# Tuning a minibinder against a Salvia profilin-like protein

Target, a profilin-like protein from Salvia: MWLQSFLEEQLRSEIGDGLFLNSIAIVGQDGSVLAQTINFPNLKPNEVTSMMNEFDNPGSLAPTGLHIGGSSYFVIRGEAGAVIRGTGKNIGHNVTIKKTTLGLIIGIYEAVINSPAPGNMVVEEMGDYLIQQGL

Starting binder, 85 residues: MKKKASIEEIISLAEELLEANKGNPRRQKIIRNKIYRLRTAPEELIPIVIFFFFLIVKYQRKKDIKAGKSTAAADKLLAALKTRI

Co-folded model of the target and the binder:
């Protein structure tokens, strides 16, 4: 599939000097990964199920927190049914999850090294693009 | 407020970045792939190519500063890419 190969090509591109983009994944509702960066954490199926349940029932993750690859995040202000945002226990670690037509896109960012705006914008812009493509 | 750079403008600046990275075939390969995708990707996918190219050039610029190298070509390309983000 051309689009899937294109997205994976972009997400897995070498930045330079042997370094790669990290911490972005495009995921189906069943937890299957359509495309990801090389270094994205291994998602557990129950973690994806919990994200989908939060979209259906906003507030459901607040008591337990958001878990991605076993790492815990505090859920913060998002957009009900559309966007989950979280912050890690380490200052500057942020996560954004955007619901798409067929699944979701997840990004994990360190604000200290990268501007928070580009990180959140990547996830939300790619999510809007995936929706536009029916994904 | 700067006007939106054309794709041809971005490609021209990317070619300047290729020349600035003469002697670094790994970086040149990466930059050539982005030029190729700016020319060949469907129009609706161009924003994705632009965004990832911006991240790549931003990273490479940071490494050049640390190494005491000129960033003039990267600076011009970043400014142009940013107009489309």
């Amino acid at each position: 599939m051309w689009l899937q190969s294109f997205l994976e090509e972009q997400l897995r591109s070498e930045i330079g000097d042997g370094l790669f983009l990290n911490s972005i994944a495009i995921v189906g509702q069943d937890g299957s990964v359509l495309a990801q960066t090389i270094n994205f954490p291994n998602l557990k199926p129950n973690e994806v199920t919990s994200m989908m349940n939060e979209f259906d029932n906003p507030g459901s993750l607040a008591p337990t927190g958001l878990h991605i690859g076993g790492s815990s995040y505090f859920v913060i202000r998002g957009e009900a049914g559309a966007v989950i945002r979280g912050t890690g226990k380490n200052i500057g670690h942020n996560v954004t999850i955007k619901k798409t037509t067929l699944g979701l896109i997840i990004g994990i960012y360190e604000a200290v090294i990268n501007s928070p705006a580009p990180g959140n914008m990547v996830v939300e812009e790619m999510g809007d693009y995936l929706i536009q493509q029916g994904l | 407020m700067k006007k939106k750079a054309s794709i041809e403008e971005i490609i021209s600046l990317a070619e300047e970045l290729l020349e600035a990275n003469k002697g670094n075939p790994r970086r040149q390969k990466i930059i050539r792939n982005k030029i190729y995708r700016l020319r060949t990707a469907p129009e609706e996918l161009i924003p994705i190519v632009i965004f990832f190219f911006f991240l790549i050039v931003k990273y490479q610029r940071k490494k050049d500063i640390k190494a005491g190298k000129s960033t003039a070509a990267a600076d011009k390309l970043l400014a142009a890419l940013k107009t489309r983000i």

The site spanned the target's N-terminal helix (Trp2, Phe6, Glu9, Gln10), the following loop (Glu14, Ile15, Asp17) and its C-terminal helix (Val122, Met126, Tyr129). The binder faced it mainly with helices 2 and 3. All structures and outcomes here came from computation, not from an assay. Each candidate was compared with the parent sequence, meaning the best design up to that point.

## Where helices 2 and 3 meet the target

Candidate 1 combined I30K, R37L and L45I. The binder's Ile30 had rested on target Glu14, Arg37 had paired with target Glu9, and Leu45 had lain against target Trp2 and Phe6. As a predicted binder, it ranked far below the parent sequence. No reliable pose emerged, so no single change could be blamed.

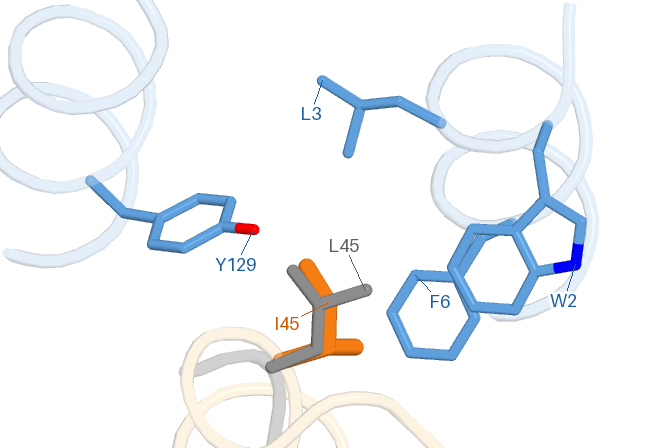
L45I overlaid on the parent pose near target Trp2 and Phe6, with the old side chain gray, the new one orange and target residues blue. Throughout, dashed lines are the polar contacts of just the one model drawn; the text goes by what most predictions agree on, which may be fewer bonds.

Candidate 2 carried R26Y, V49F and F51M. Arg26 had formed a salt bridge with target Glu14, while Val49 and Phe51 had touched target Phe6 and Val122, respectively. It was predicted to bind much more loosely. Its placement was uncertain, but lost charge pairing or crowding near target Phe6 could have contributed.

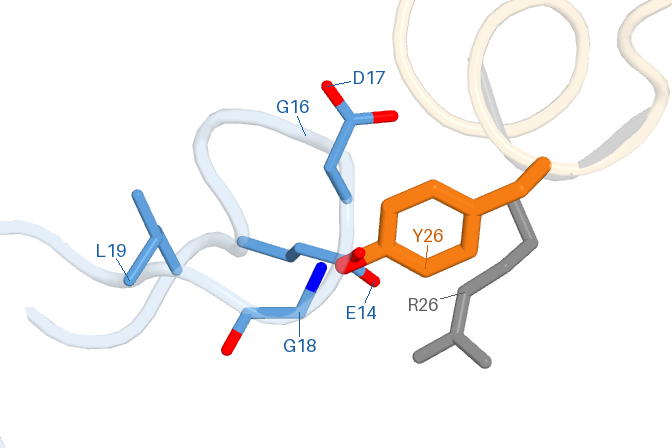
R26Y overlaid on the parent pose near target Glu14 and Asp17.

Candidate 3 made R26Q, R37V and F51M, replacing the partners of target Glu14, Glu9 and Val122. It came out as a far inferior binder in the prediction, again without a dependable pose. Removing two positive charges opposite an acidic surface may have hurt.

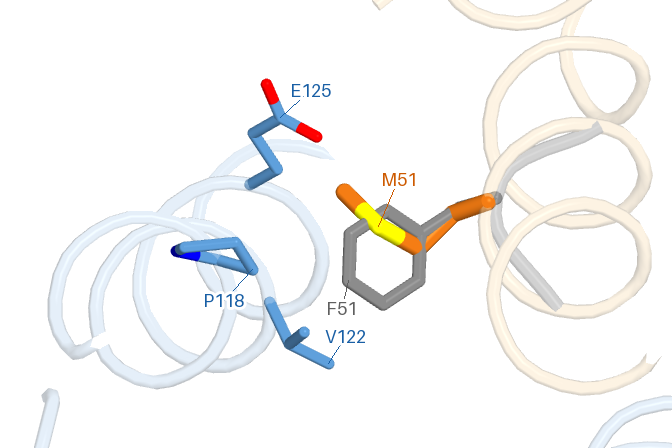
F51M overlaid on the parent pose near target Val122 and Glu125.

Candidate 4 tested L45Y alone, at the leucine touching target Trp2 and Phe6. The modelled interface was worse than that of the parent sequence. The binder could not be placed with confidence, so perhaps this arrangement did not accommodate the larger ring.

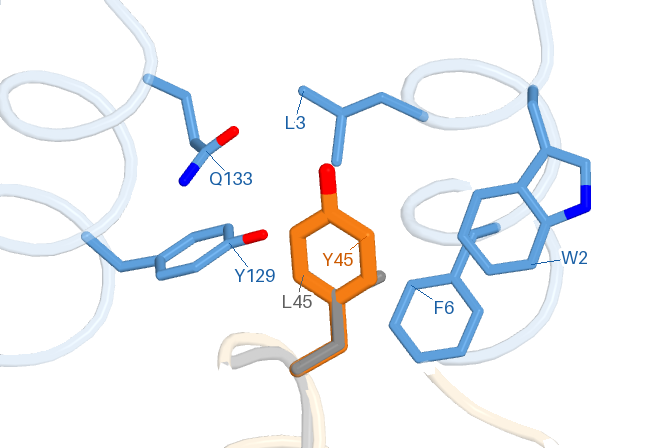
L45Y overlaid on the parent pose near target Trp2, Leu3 and Phe6.

## Helix 3 and the target's acidic loop

Candidate 5 brought N33S, Y59L and K63R. Asn33 had grazed target Glu9, Tyr59 had covered target Ile15, Gly16 and Leu19, and Lys63 had just reached target Asp17. It was predicted to bind better and became the parent sequence. Ser33 had no stable partner and Leu59 kept only target Ile15, but Arg63 lay against target Leu19 and formed a salt bridge with Asp17. Arginine's reach plausibly helped, though it was not tested alone.

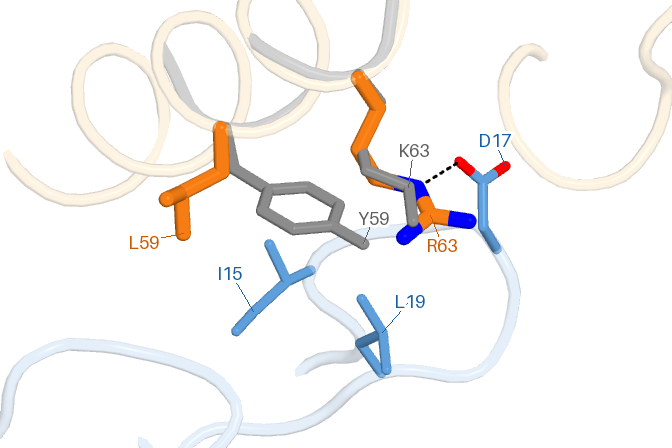
Y59L and K63R near target Ile15, Asp17 and Leu19, with the old binder overlaid on the new pose.

Candidate 6 introduced R37N, F51N and F54Y. Arg37 had contacted target Phe6 and Glu9, Phe51 now lay on target Glu125, Met126 and Tyr129, and Phe54 had no regular partner. It ranked far lower in predicted binding and gave no trustworthy pose. A small polar asparagine was probably a poor substitute for the ring at 51.

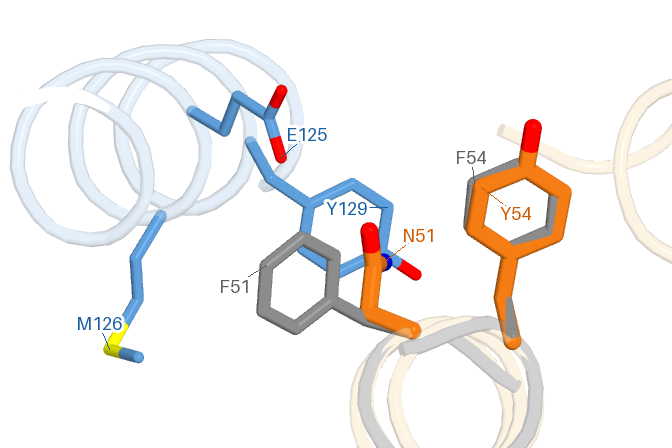
F51N and F54Y overlaid on the parent pose near target Glu125, Met126 and Tyr129.

Candidate 7 combined I30L, L55M and K58R. Ile30 had touched target Glu14, Leu55 had touched target Leu21, and Lys58 had paired with target Glu125. Modelled binding was much looser. Leu30 added target Ile15 and Met55 added target Val122, but Arg58 only brushed target Met121, and the binder's Ile48 left target Gln10. The added packing may not have repaid the lost salt bridge.

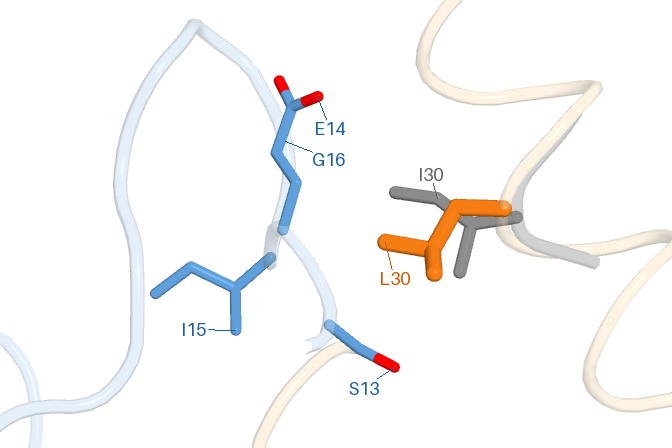
I30L near target Glu14 and Ile15.

## The surface around target Gln10

Candidate 8 carried R27Q, K34H and P42R. Arg27 had paired with target Asp17, Lys34 had hydrogen-bonded to target Gln10, and Pro42 had no lasting contact. It was predicted to be a roughly equivalent binder and was not kept. His34 preserved the hydrogen bond, while Gln27 and Arg42 had no consistent partners. The pose shifted, and new bonds from Ser33 to target Glu9 and Arg37 to the target Trp2 backbone perhaps offset the lost salt bridge and packing.

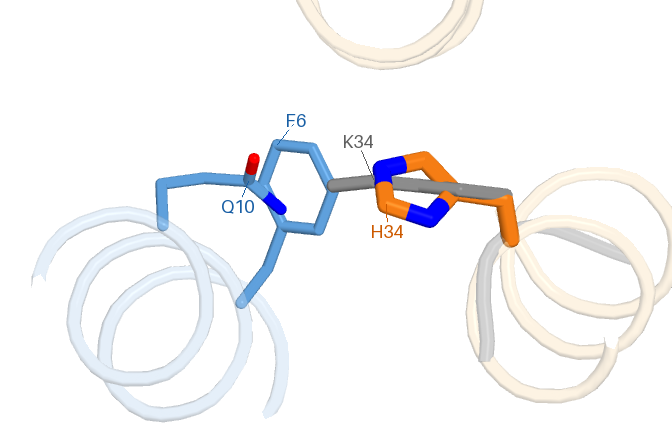
K34H near target Phe6 and Gln10, with the old binder overlaid on the new pose.

Candidate 9 made I30T, F52L and Q60F. Ile30 had touched target Glu14, Phe52 had nestled among target Gln10, Leu11 and Met126, and Gln60 had bonded to the target Ile15 backbone. The computed interface was far worse. In a shifted pose, Thr30 gained a bond to the target Glu14 backbone, but Leu52 reached only target Glu9 and Gln10, and Phe60 merely skimmed target Asp17. Leucine may have been too small to span the hydrophobic patch.

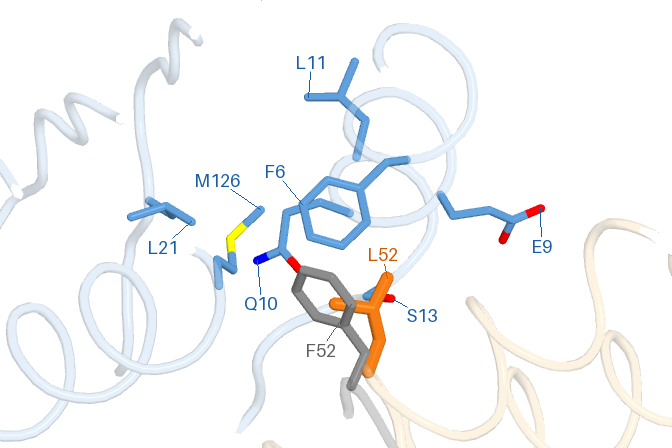
F52L near target Gln10, Leu11 and Met126.

Candidate 10 brought K34N, R37M and F52A, at residues that had met target Gln10, Phe6 and Glu9, and the Leu11/Met126 patch, respectively. It was expected to bind far worse. No convincing pose formed, but alanine presumably left a gap where the ring had been.

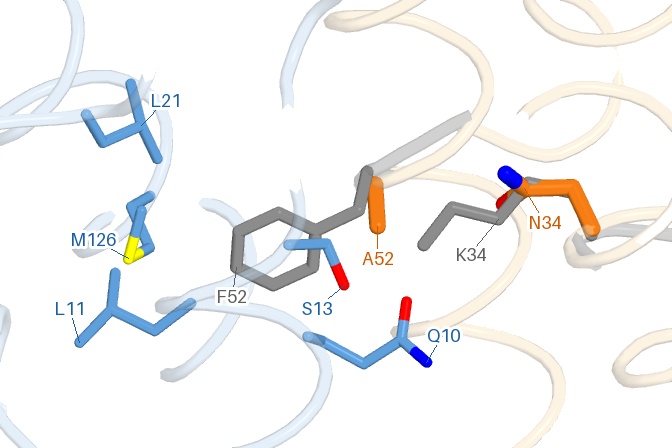
F52A and K34N overlaid on the parent pose near target Gln10, Leu11 and Met126.

## Position 59 and the helix 3 packing face

Candidate 11 combined R37K, P47E and L59Y. Arg37 had met target Phe6 and Glu9, Pro47 had rested on target Tyr129 and Gln133, and Leu59 had touched target Ile15. Predicted binding ranked below that of the parent sequence. Lys37 kept the salt bridge but lost target Phe6, and Glu47 kept only its packing on target Tyr129. Tyr59 added target Leu19 and Pro116, which apparently did not compensate.

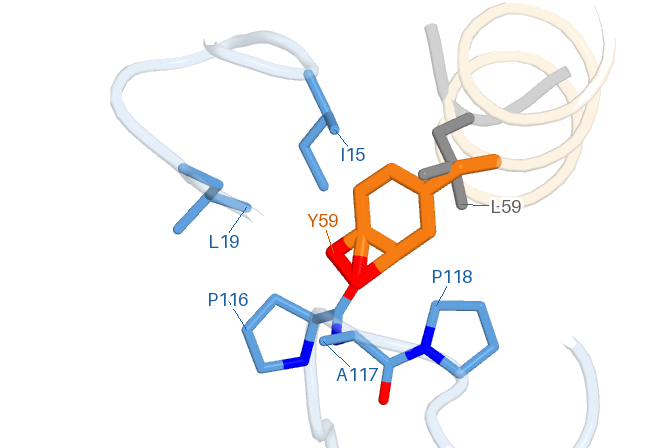
L59Y near target Ile15, Leu19 and Pro116.

Candidate 12 carried R26D, V49M and L59Y, where the old residues had met target Glu14, Phe6 and Ile15, in that order. It was predicted to bind much more loosely. Met49 retained its partner and Tyr59 added target Ser115 and Pro116. Asp26, however, put a negative charge beside target Glu14, probably turning attraction into repulsion.

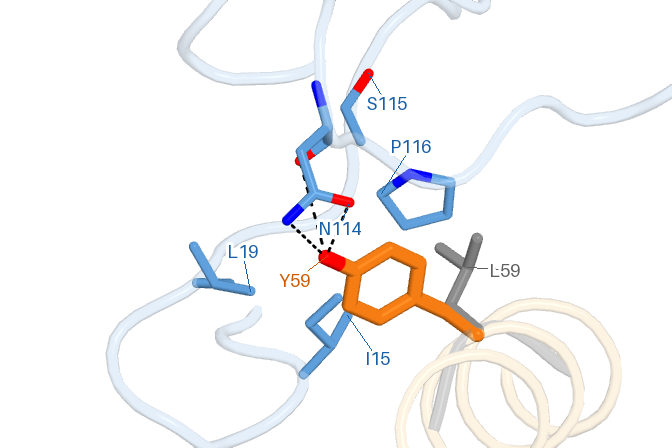
L59Y near target Ile15, Ser115 and Pro116, with the old binder overlaid on the new pose.

Candidate 13 made A41I, F52M and I85V. Ala41 had touched target Phe6, Phe52 had covered target Gln10, Leu11 and Met126, and Ile85 had touched target Tyr129. It was a far inferior binder in the model, with no secure pose. Flexible methionine may have replaced the flat ring poorly, although the other changes could also have mattered.

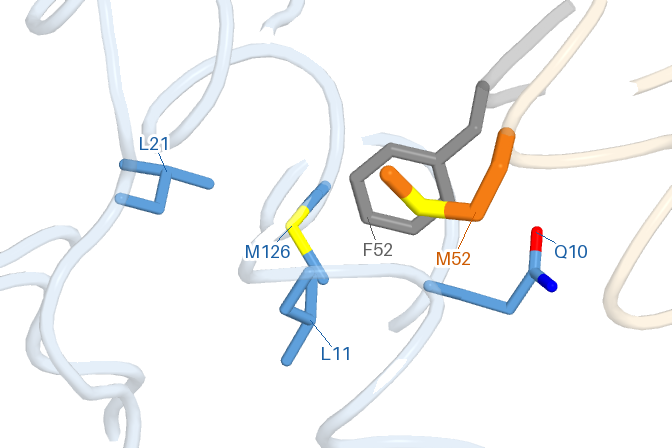
F52M near target Leu11, Leu21 and Met126.

## Helix 2 along the target's N-terminal helix

Candidate 14 introduced I30R, K34L and L45Y. Ile30 had rested on target Glu14, Lys34 had bonded to target Gln10, and Leu45 had touched target Trp2 and Phe6. The predicted interface was better, making this the parent sequence.

The pose shifted. Arg30 hydrogen-bonded to target Gln10 and the backbones of Gln10 and Ile15, Leu34 only grazed target Phe6 and Gln10, and Tyr45 lay on target Trp2 and Leu3. Ser33 gained a bond to target Glu9, while Arg26 and Arg27 lost their salt bridges. Since L45Y alone had fared worse in the starting design, the tyrosine may have needed this new arrangement.

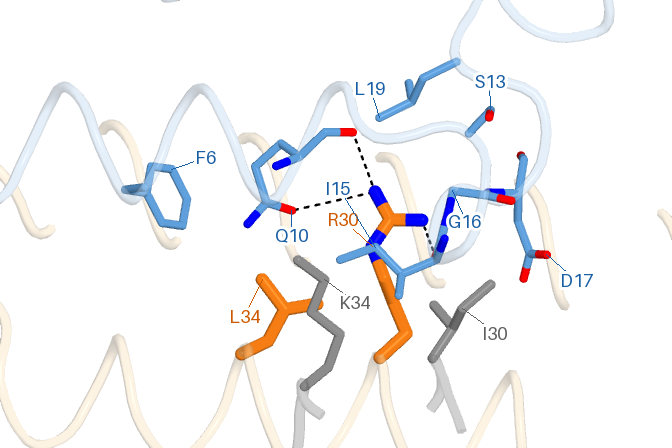
I30R and K34L near target Phe6, Gln10 and Ile15.

Candidate 15 tested R37N alone. Arg37 had lain across target Trp2, Ser5 and Phe6, hydrogen-bonding to Ser5 and pairing with Glu9. Predicted binding was about the same, and the parent sequence stayed. Asn37 still touched target Phe6 and hydrogen-bonded to Glu9. In a shifted pose, Arg26 regained its salt bridge with target Glu14 as Arg63 lost its own with target Asp17, so gains and losses seemingly balanced.

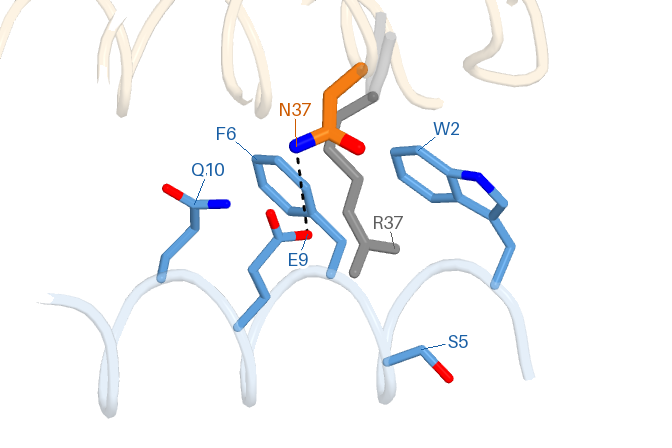
R37N near target Ser5, Phe6 and Glu9.

## The two ends of helix 3

Candidate 16 made the single change L59A, at a leucine that now touched target Pro116 and Ala117. It ranked higher in predicted binding and became the parent sequence. Ala59 met target Glu14, while Phe52 gained target Leu21 and Leu55 traded target Leu19 for Ile15. The smaller side chain probably let the helix settle more snugly.

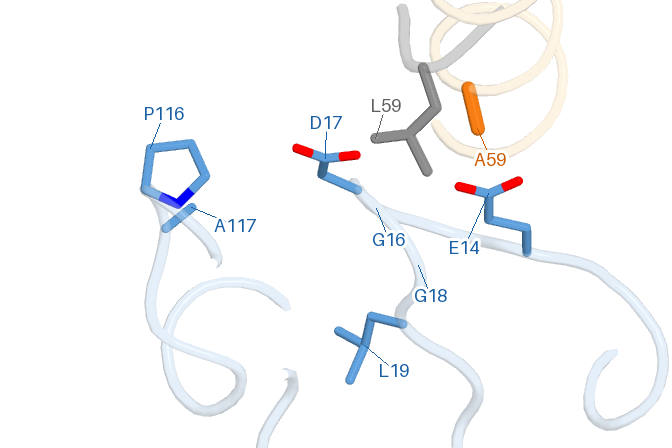
L59A near target Glu14, Pro116 and Ala117.

Candidate 17 tested E44L, where the glutamate had only brushed target Leu135. It was predicted to bind more loosely. Leu44 did pack against that residue, but Phe52, Leu55 and Ile56 lost target Leu21, Ile15 and Ser13, respectively. A gain at the rim seemingly cost packing at the center.

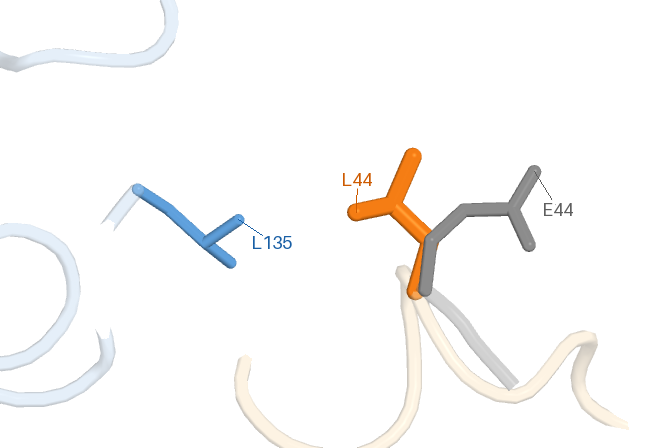
E44L near target Leu135.

## What the target wants

Candidate 16 was the best overall, carrying I30R, N33S, K34L, L45Y, Y59A and K63R. Its interface was modelled with confidence, and its predicted binding far exceeded the starting design's.

Final sequence: MKKKASIEEIISLAEELLEANKGNPRRQKRIRSLIYRLRTAPEEYIPIVIFFFFLIVKAQRKRDIKAGKSTAAADKLLAALKTRI

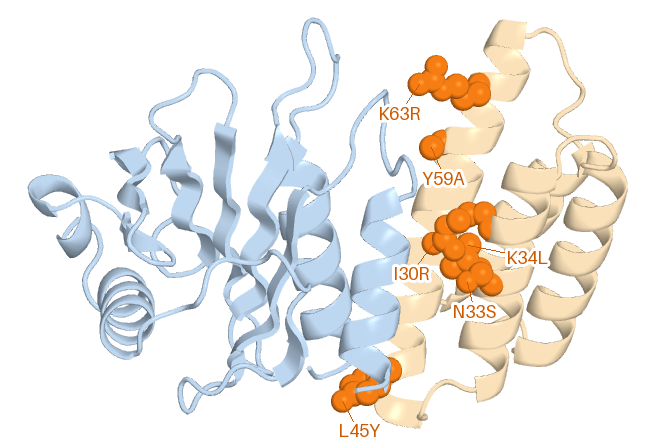
The final complex, with the target pale blue, the binder pale orange and side chains that differ from the start as orange spheres.

The predictions favored a hydrophobic helix 3 bridging the target's two terminal helices. The binder's Phe51 lay on target Met126 and Tyr129, Phe52 on target Phe6, Leu7, Leu21 and Met126, and Ile48 and Val49 on target Phe6. Every candidate replacing either phenylalanine fared far worse, though always with other changes present.

Around that core, the favored design had polar partners: Arg30 for target Gln10 and Ser13, Ser33 and Arg37 for target Glu9, and Lys62 and Arg63 for target Asp17 and Glu14. Position 37 also accepted asparagine in the later background, and Tyr45 was favored only alongside Arg30 and Leu34. Position 59 did best small. The predictions argued against negative charge beside target Glu14, bulk at 59, and extra rim packing that loosened the core.